# A nanobody against structural protein P5, mutation by mutation

The surface this nanobody covers on structural protein P5, from Rikenellaceae, consists of helical stretches and neighbouring loops. All structures here are computed, and each verdict reflects a prediction rather than a measured affinity.

Target sequence, possibly one domain of the protein: MSRGLDNNNPGNIRRSKVNYKGELHPSNDAAFKQFTSIEWGYRAMFILLDVYQRKYGLNTLRGMISRYAPPVENATDAYVHAVSDMTGIYPDEIIDTRDESTMVPMVAAMSRVENGVAASLADVRRGWALTGFDV

Starting nanobody: QVQLVESGGGLVQAGGSLRLSCVVSGSITDIKATGWYRQAPGKQRELVAAIFSSGFKHYVDSVKGRFTISKDNAKKTVYLQMNSLKPEDTADYFCNLSLTPLEEGEVWGQGTQVTVSS

Modelled complex:
Amino acid sequence: MSRGLDNNNPGNIRRSKVNYKGELHPSNDAAFKQFTSIEWGYRAMFILLDVYQRKYGLNTLRGMISRYAPPVENATDAYVHAVSDMTGIYPDEIIDTRDESTMVPMVAAMSRVENGVAASLADVRRGWALTGFDV
Amino acid sequence: QVQLVESGGGLVQAGGSLRLSCVVSGSITDIKATGWYRQAPGKQRELVAAIFSSGFKHYVDSVKGRFTISKDNAKKTVYLQMNSLKPEDTADYFCNLSLTPLEEGEVWGQGTQVTVSS
């Protein structure tokens, strides 16, 4: 399995002062966060992207990916193109991080880029449910 | 400093095949992604295919099923196998590495010309 999947951290979220529900402390990985199960890792991705929208006004696939994968110029472009192609979301289309029909495919696509294997949609949806965004 | 050398281009008849190579040399850190790009005369450079450090591969629709990107980490080489070539694949082909942000540090090679005759 990939490093991200071994950490139950499919988004490869780096260690930081920000704590997410389901996070193990300390992480056994020197650079990346570790979660108790993969659905908590997916939940953390949804929460992170929602913070981008709510705090930083990032409303597009391109804007979110550019912040998520800090620019190494061509890596960001290729990442945006890959996620756009997999989801049908245009890079500059306005999206809502509280919309399950948009965000589940987006996070599944990001997981595939980060880990090299298709995400389990069941696991991604369990992560979505853990956000509480639906009420 | 990182340097890229593309090779393997040439003239080929429609339906033929070519294999492009991109050899990376110099001071090398972990490669996050390698992309193949192409530029036809008078057009903007466009992504063709990319391979990520995870092993994930991405292709634009016009080349899916015909082109294959791969890498050999021991040789620091990225390949683009191009099968079933069409005249519209005619372009200069460039590889690019996503190692650092780039205005000053990005190195594109000279490119390798692919010409597909009908």
């Amino acid at each position: 399995m990939s490093r991200g999947l071994d950490n139950n951290n499919p988004g490869n979220i780096r260690r930081s002062k920000v704590n997410y529900k389901g996070e193990l402390h300390p992480s056994n990985d020197a650079a990346f966060k570790q979660f108790t199960s993969i659905e908590w890792g997916y939940r953390a991705m949804f929460i992170l992207l929602d913070v981008y929208q709510r705090k930083y006004g990032l409303n597009t696939l391109r804007g979110m990916i550019s912040r998520y994968a800090p620019p190494v110029e061509n890596a960001t472009d290729a990442y945006v193109h890959a996620v756009s192609d997999m989801t049908g979301i245009y890079p500059d289309e306005i999206i809502d991080t509280r919309d399950e029909s948009t965000m589940v495919p987006m996070v599944a696509a990001m997981s595939r880029v980060e880990n090299g294997v298709a995400a389990s949609l069941a696991d991604v949806r369990r992560g979505w449910a853990l956000t509480g965004f639906d009420v | 400093q990182v340097q890229l050398v593309e090779s393997g281009g040439g003239l080929v008849q429609a339906g033929g095949s070519l294999r492009l190579s991109c050899v990376v040399s110099g001071s090398i850190t972990d490669i996050k992604a390698t992309g193949w790009y192409r530029q036809a005369p008078g057009k903007q450079r466009e992504l063709v295919a990319a391979i990520f450090s995870s092993g994930f591969k991405h292709y634009v629709d016009s080349v899916k099923g015909r082109f294959t990107i791969s890498k050999d980490n021991a040789k620091k080489t990225v390949y683009l196998q191009m099968n079933s070539l069409k005249p519209e694949d005619t372009a200069d082909y460039f590889c690019n590495l996503s190692l650092t942000p780039l205005e000053e540090g990005e190195v594109w090679g000279q490119g390798t010309q692919v010409t597909v005759s009908s």

Numbering runs sequentially along each chain, without an antibody scheme. At the start, the binder's CDR2 loop lies against the target's Ala78, Tyr79, His81, Ala82 and Val113, while CDR3 meets Val72, Asn74 and Ala75. At each step, a script mutates the binder's best design so far, called the baseline.

## Step 1: phenylalanine 52 to isoleucine, serine 98 to arginine

Q: Is this pair a predicted gain or loss for binding?

A: Seemingly a loss. In the baseline, Phe52 in CDR2 rests on the target's Ala78, Tyr79 and Val113, and Ser98 in CDR3 hydrogen-bonds to its Ala75 backbone. The variant has no reliable pose, so neither mutation can be singled out.

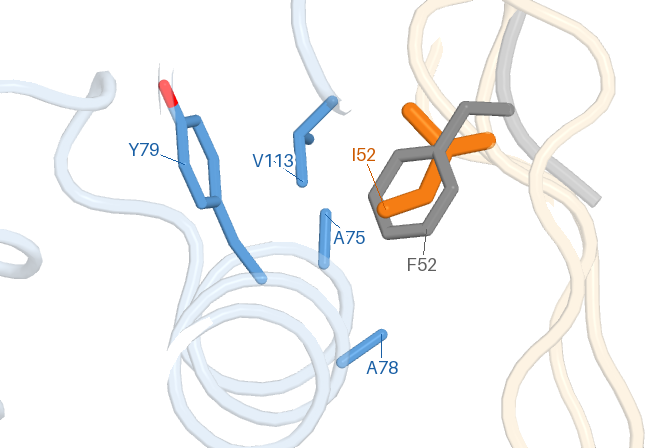
Phenylalanine 52 to isoleucine, with the old side chain gray, the new one orange, and target residues including Tyr79 and Val113 blue. In every panel, a dashed line is a polar contact in that particular model; only those that persist from model to model count as bonds in the text.

## Step 2: alanine 50 to valine, leucine 99 to phenylalanine, threonine 100 to alanine

Q: Should we expect a downgrade from the baseline?

A: Yes, a predicted downgrade. Ala50 in CDR2 grazes the target's Ala78, Leu99 in CDR3 brushes its Val72, and Thr100 has no lasting contact. The variant cannot be placed confidently, leaving the cause open.

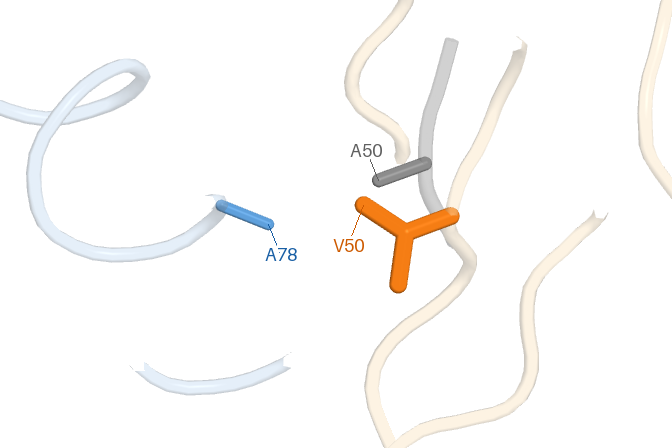
Alanine 50 to valine, beside target Ala78.

## Step 3: lysine 32 to phenylalanine, histidine 58 to tyrosine, glutamate 104 to tyrosine

Q: Would this binder hold the target more firmly?

A: Yes, far more firmly by prediction, and it becomes the baseline. In CDR1, Lys32 hardly reaches the target's Ala69, whereas Phe32 settles against Pro70, Ala75 and Tyr79, a nonpolar patch that plausibly suits a ring. Tyr58 in CDR2 keeps histidine's packing on the target's His81 and Ala82 but loses the His81 hydrogen bond. Position 104 in CDR3 has no steady contact either way. Credit belongs to the trio.

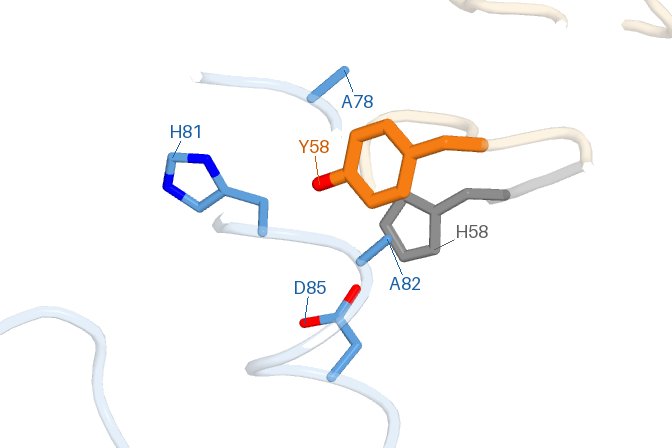
Histidine 58 to tyrosine, beside target His81, Ala82 and Asp85.

## Step 4: threonine 100 to serine

Q: Does this look like a gain or a loss?

A: A predicted gain, carried forward. Thr100 only skims the target's Arg14, while Ser100 lies against its Pro70. Shedding a methyl group may let CDR3 sit closer.

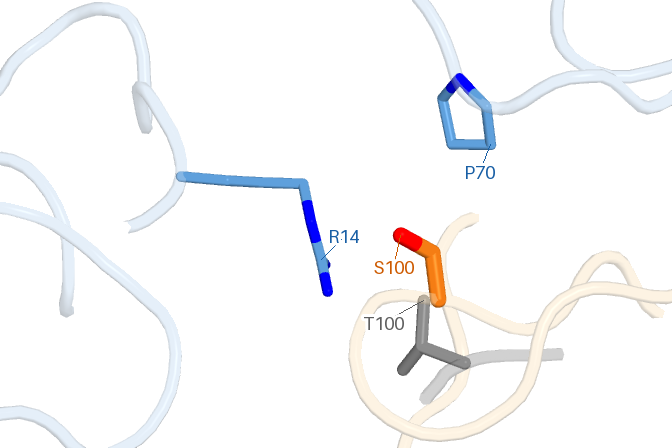
Threonine 100 to serine, beside target Arg14 and Pro70.

## Step 5: phenylalanine 52 to leucine, glycine 105 to proline

Q: Is this variant a downgrade?

A: Yes, a large one in the model. No dependable pose remains. Leucine removes the ring from the target's Tyr79 and Val113, and proline restricts the CDR3 backbone near its Val72. Either could be responsible.

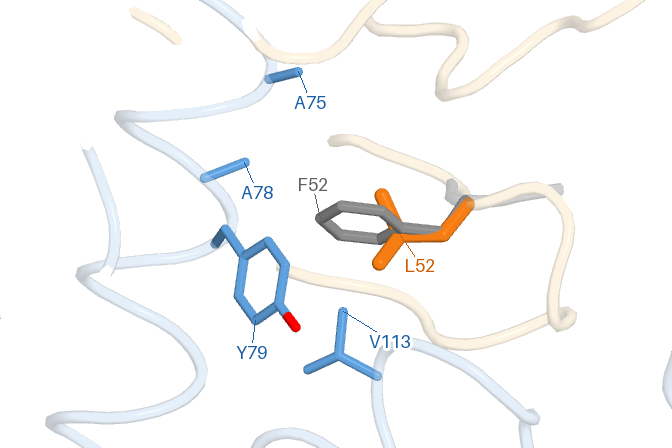
Phenylalanine 52 to leucine, laid onto the earlier design's pose beside target Tyr79 and Val113.

## Step 6: phenylalanine 56 to isoleucine

Q: Would isoleucine give a firmer grip?

A: No, the predicted grip is much weaker. Phe56 in CDR2 spans the target's Ala82, Met86, Arg112 and Val113. Ile56 keeps Arg112 and picks up Gly116 but leaves the rest. Hydrophobicity alone seems insufficient without the ring's breadth.

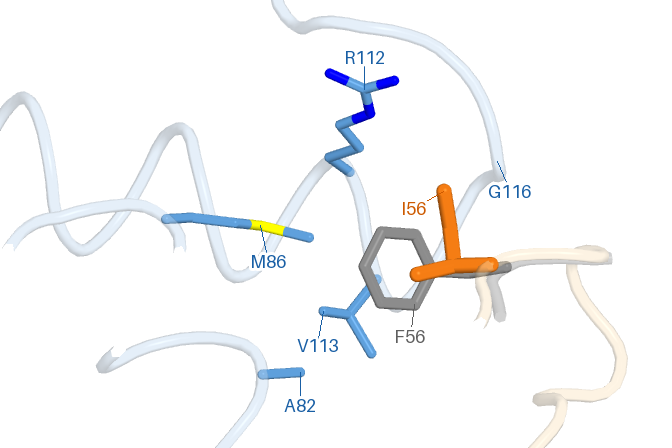
Phenylalanine 56 to isoleucine, beside target Ala82, Met86, Arg112 and Val113.

## Step 7: alanine 50 to tyrosine

Q: Is tyrosine here a gain or a loss for binding?

A: Seemingly a heavy loss, by prediction. Tyr50 extends beyond the target's Ala78 to Asn74 and Ala75, and the binder's Tyr37 gains a hydrogen bond to Asn74. However, the binder's Tyr104, by now at the interface, loses its bond to the target's Arg14. The added bulk may shift the fit.

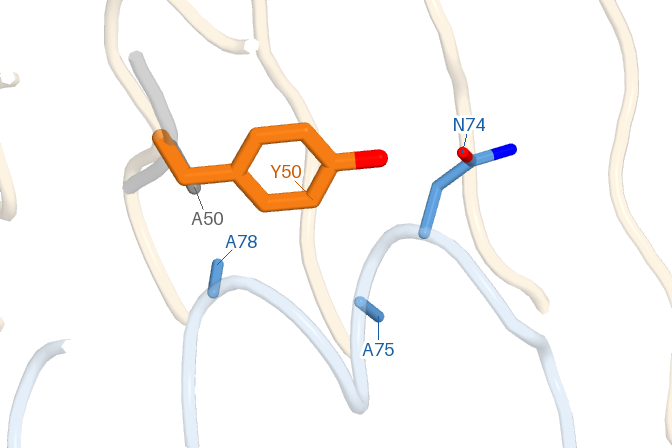
Alanine 50 to tyrosine, beside target Asn74, Ala75 and Ala78.

## Step 8: glycine 105 to leucine

Q: Should leucine count as a downgrade?

A: Yes, a computed downgrade. Both residues merely brush the target's Val72, so the contacts offer no explanation.

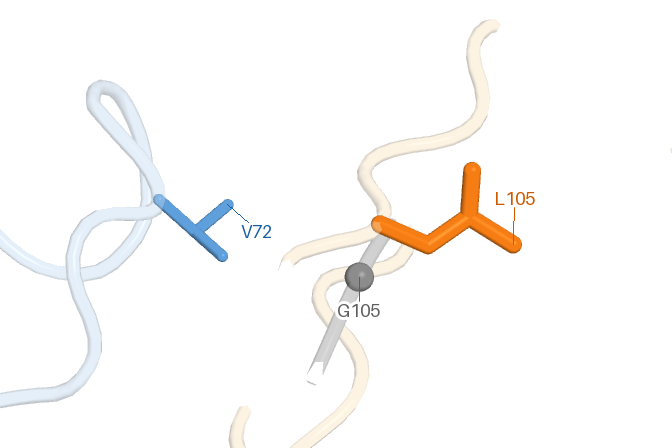
Glycine 105 to leucine, beside target Val72.

## Step 9: isoleucine 31 to valine, threonine 34 to methionine, serine 98 to alanine

Q: Would these mutations tighten the hold?

A: Yes, the modelled hold is firmer, and all join the baseline. CDR1 positions 31 and 34 stay clear of the target, and Ala98 meets its Val72 as serine does. Alanine may suit that nonpolar neighbour, but the contacts do not reveal what helps.

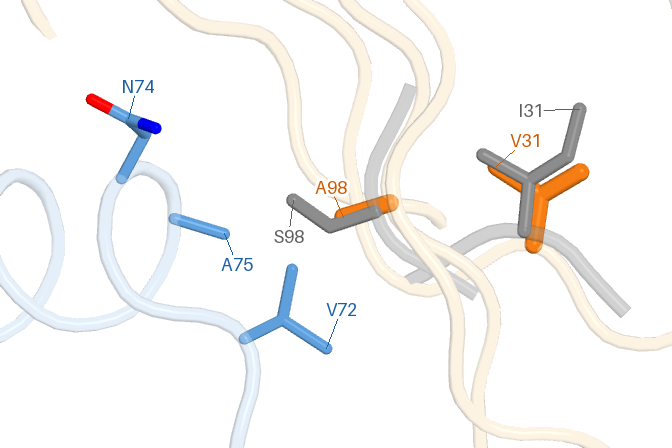
Serine 98 to alanine and isoleucine 31 to valine, with target Val72, Asn74 and Ala75.

## Step 10: tyrosine 104 to lysine

Q: Is lysine a gain or a loss here?

A: A predicted loss. Tyr104 hydrogen-bonds to the target's Arg14 and packs against Arg14, Pro70 and Pro71. Lys104 keeps none of this, and neighbouring CDR3 contacts rearrange. It lacks a flat face for the prolines, and arginine may repel its charge.

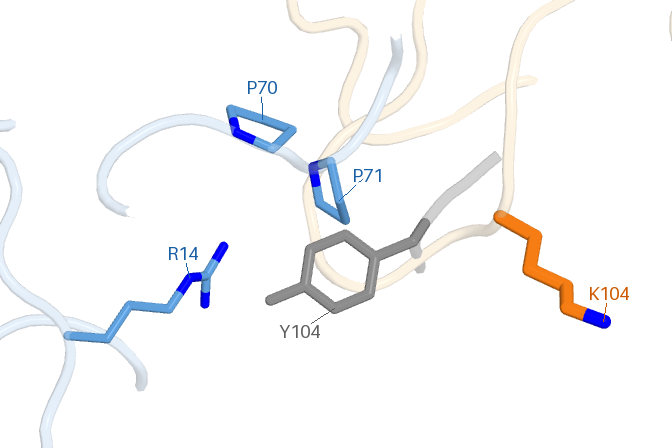
Tyrosine 104 to lysine, beside target Arg14, Pro70 and Pro71.

## Step 11: alanine 50 to glycine, tyrosine 58 to aspartate, glycine 105 to isoleucine

Q: Is this trio a downgrade from the baseline?

A: Yes, a steep predicted one. Gly50 loses touch with the target's Ala78. Tyr58 by now hydrogen-bonds to the target's Asp85; Asp58 bonds to His81 instead and brings a like charge near Asp85. Ile105 still only grazes the target's Val72. Their effects cannot be separated here.

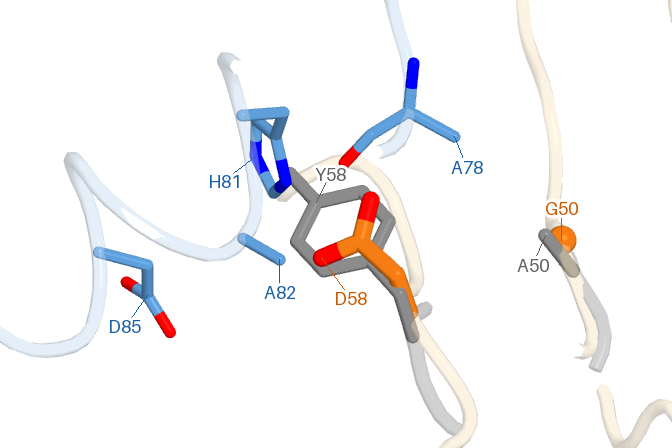
Tyrosine 58 to aspartate and alanine 50 to glycine, beside target Ala78, His81 and Asp85.

## Step 12: phenylalanine 52 to isoleucine, proline 101 to arginine, tyrosine 104 to histidine

Q: Would this combination bind more firmly?

A: No, far less firmly in the model. Ile52 retains just a glancing contact with the target's Val113, and His104 keeps only Pro71. In CDR3, Arg101 trades proline's packing on the target's Ala31 and Phe32 for a salt bridge to Glu114 and contacts with Tyr68 and Pro70. These apparently cannot offset the losses, which include the binder's Tyr58 bond to Asp85.

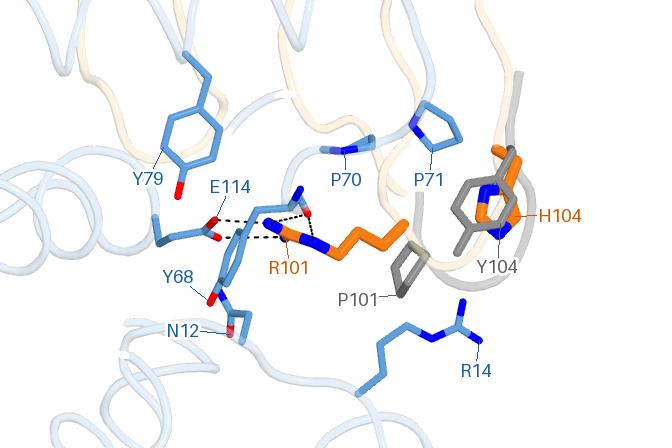
Proline 101 to arginine and tyrosine 104 to histidine, beside target Arg14, Tyr68, Pro71 and Glu114.

## Step 13: phenylalanine 52 to tyrosine, proline 101 to alanine, glycine 105 to serine

Q: Do these add up to a gain or a loss?

A: Seemingly a loss in predicted binding. Tyr52 adds hydrogen bonds to the target's backbone at Ala75 and Tyr79 but leaves Ala78. Ala101 loses proline's contacts, Ser105 stays marginal, and the binder's Tyr104 loses its bond to the target's Arg14. No single culprit emerges.

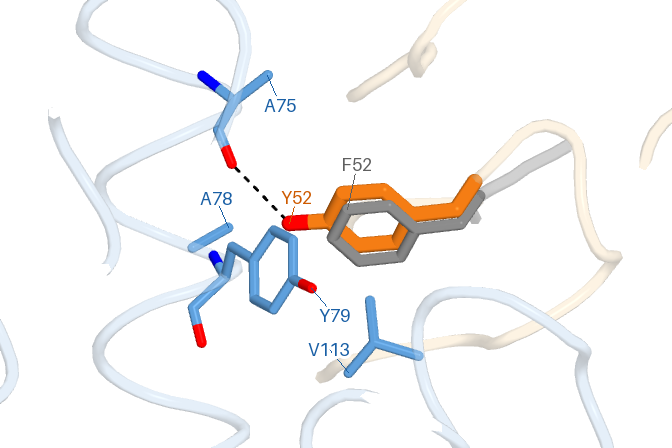
Phenylalanine 52 to tyrosine, beside target Ala75, Ala78, Tyr79 and Val113.

## Step 14: alanine 50 to glycine

Q: On its own, is this mutation a downgrade?

A: Yes, a large computed downgrade, which could account for much of step 11. The only contact lost is a light one with the target's Ala78. Since tyrosine also fares badly, alanine may be just the size for this space, or may steady the binder's own structure.

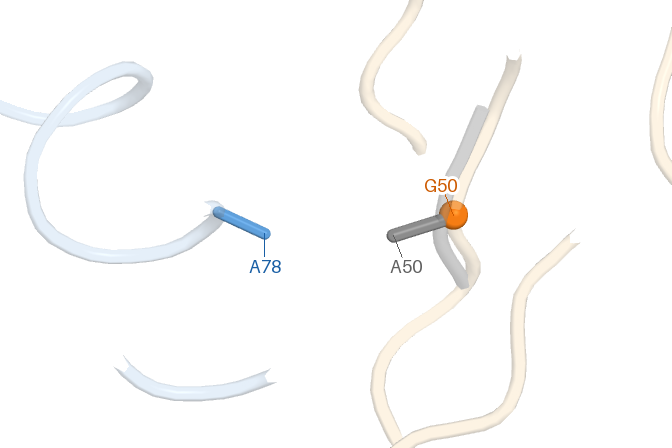
Alanine 50 to glycine, beside target Ala78.

## Step 15: phenylalanine 32 to tyrosine, proline 101 to glutamate, tyrosine 104 to aspartate

Q: Would this variant hold on more firmly?

A: No, its predicted hold is looser. Tyr32 keeps the target's Pro70 and Ala75 but loses Tyr79. Neither Glu101 nor Asp104 finds a steady partner, so the packing at both positions goes unreplaced.

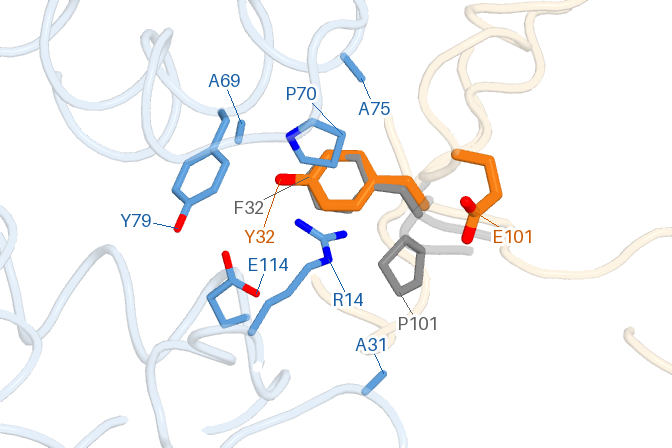
Phenylalanine 32 to tyrosine and proline 101 to glutamate, beside target Arg14, Pro70 and Tyr79.

## Step 16: proline 101 to glutamate, glycine 105 to arginine

Q: Is this pair a gain or a loss?

A: A predicted gain, and the new baseline. Glu101 gives up proline's packing but this time forms a salt bridge with the target's Arg14, as the binder's Tyr104 loses its bond there. Arg105 hardly meets the target's Val72. The binder's Phe32 gains Val72, and its Glu106 bonds to the target's Ala75 backbone. The charge pairing plausibly helps, though neither mutation is tested alone.

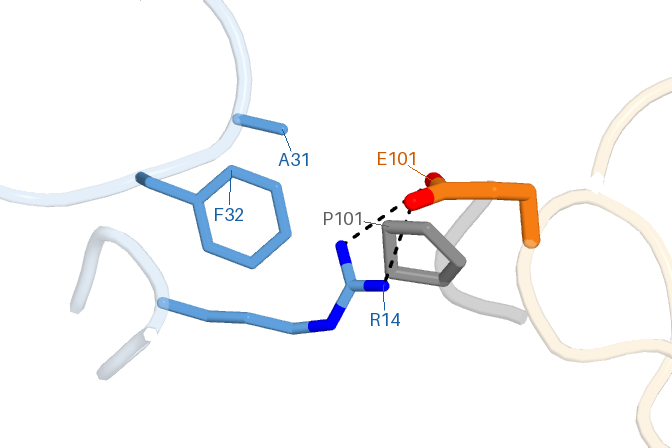
Proline 101 to glutamate, beside target Arg14, Ala31 and Phe32.

## Step 17: tyrosine 104 to phenylalanine, arginine 105 to asparagine, glutamate 106 to tyrosine

Q: Should these CDR3 mutations count as a downgrade?

A: Yes, a severe one by prediction. Glu106 hydrogen-bonds to the target's Asn74 side chain and the Asn74 and Ala75 backbone, where a carboxylate is a natural acceptor. Tyr106 loses that network and only skims Pro71. Phe104 leaves the target's prolines, while Asn105 gains packing on Val72. The lost bonds are a likely but unproven cause.

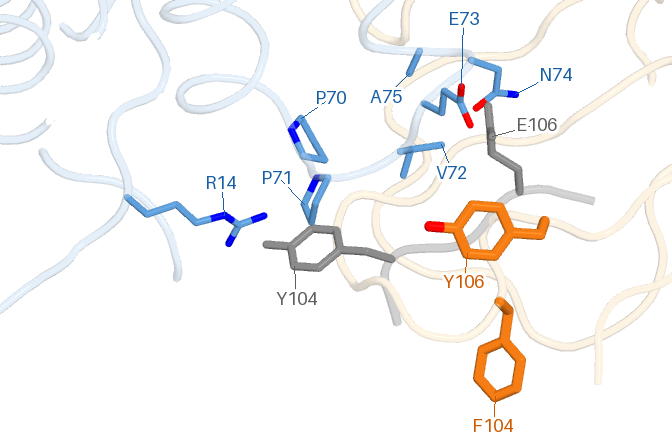
Glutamate 106 to tyrosine and tyrosine 104 to phenylalanine, beside target Pro70, Pro71, Asn74 and Ala75.

## Step 18: phenylalanine 32 to arginine, tyrosine 58 to phenylalanine, leucine 99 to alanine

Q: Would these mutations make the hold firmer?

A: No, the expected hold is much weaker. Arg32 merely grazes the target's Ala69 and Pro70, abandoning the nonpolar patch much as the original lysine misses it. Phe58 keeps its packing but has no hydroxyl for the target's Asp85. Ala99, like leucine, only brushes Val72. The blame cannot be divided.

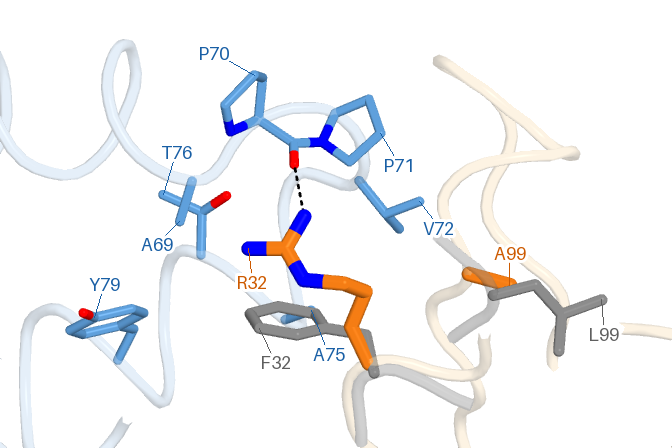
Phenylalanine 32 to arginine and leucine 99 to alanine, beside target Pro70, Val72, Ala75 and Tyr79.

## The resulting design

The best design comes from step 16 and carries the mutations of steps 3, 4, 9 and 16. Its interface is modelled confidently, and its predicted binding is far better than the starting nanobody's.

Final sequence: QVQLVESGGGLVQAGGSLRLSCVVSGSITDVFAMGWYRQAPGKQRELVAAIFSSGFKYYVDSVKGRFTISKDNAKKTVYLQMNSLKPEDTADYFCNLALSELEYREVWGQGTQVTVSS

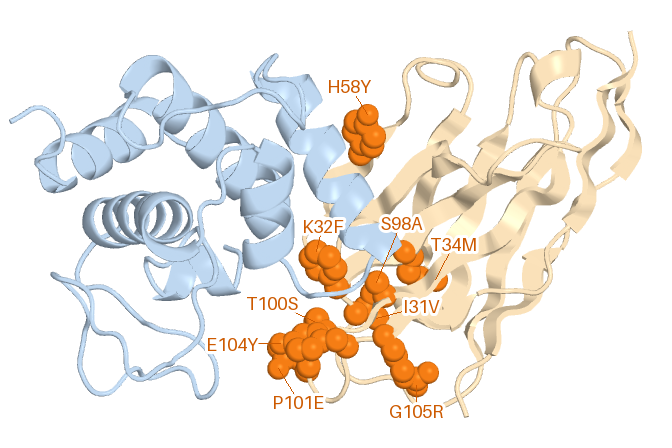
The whole final complex, with the target pale blue, the binder pale orange, and side chains that differ from the start as orange spheres.

## What this target wants

The predictions favor aromatic rings on the target's nonpolar patches: binder Phe32 on Pro70, Val72, Ala75 and Tyr79; Phe52 on Ala78, Tyr79 and Val113; Phe56 on Ala82, Met86, Arg112 and Val113; and Tyr104 on Pro70 and Pro71. They favor small binder residues in between, with alanine at 50 and 98 and serine at 100.

Polar groups do best with a partner: binder Tyr58 and Lys64 with the target's Asp85, Glu101 with Arg14, Glu106 with Asn74 and Ala75, and Ser54 with the Val113 backbone.

Single mutations argue against glycine or tyrosine at binder position 50, isoleucine at 56, lysine at 104 and leucine at 105. Combined mutations warn, less certainly, against positive charge at 32 and against replacing Phe52, Tyr58 or Glu106. Added contacts alone do not ensure better predicted binding, especially when established ones are lost.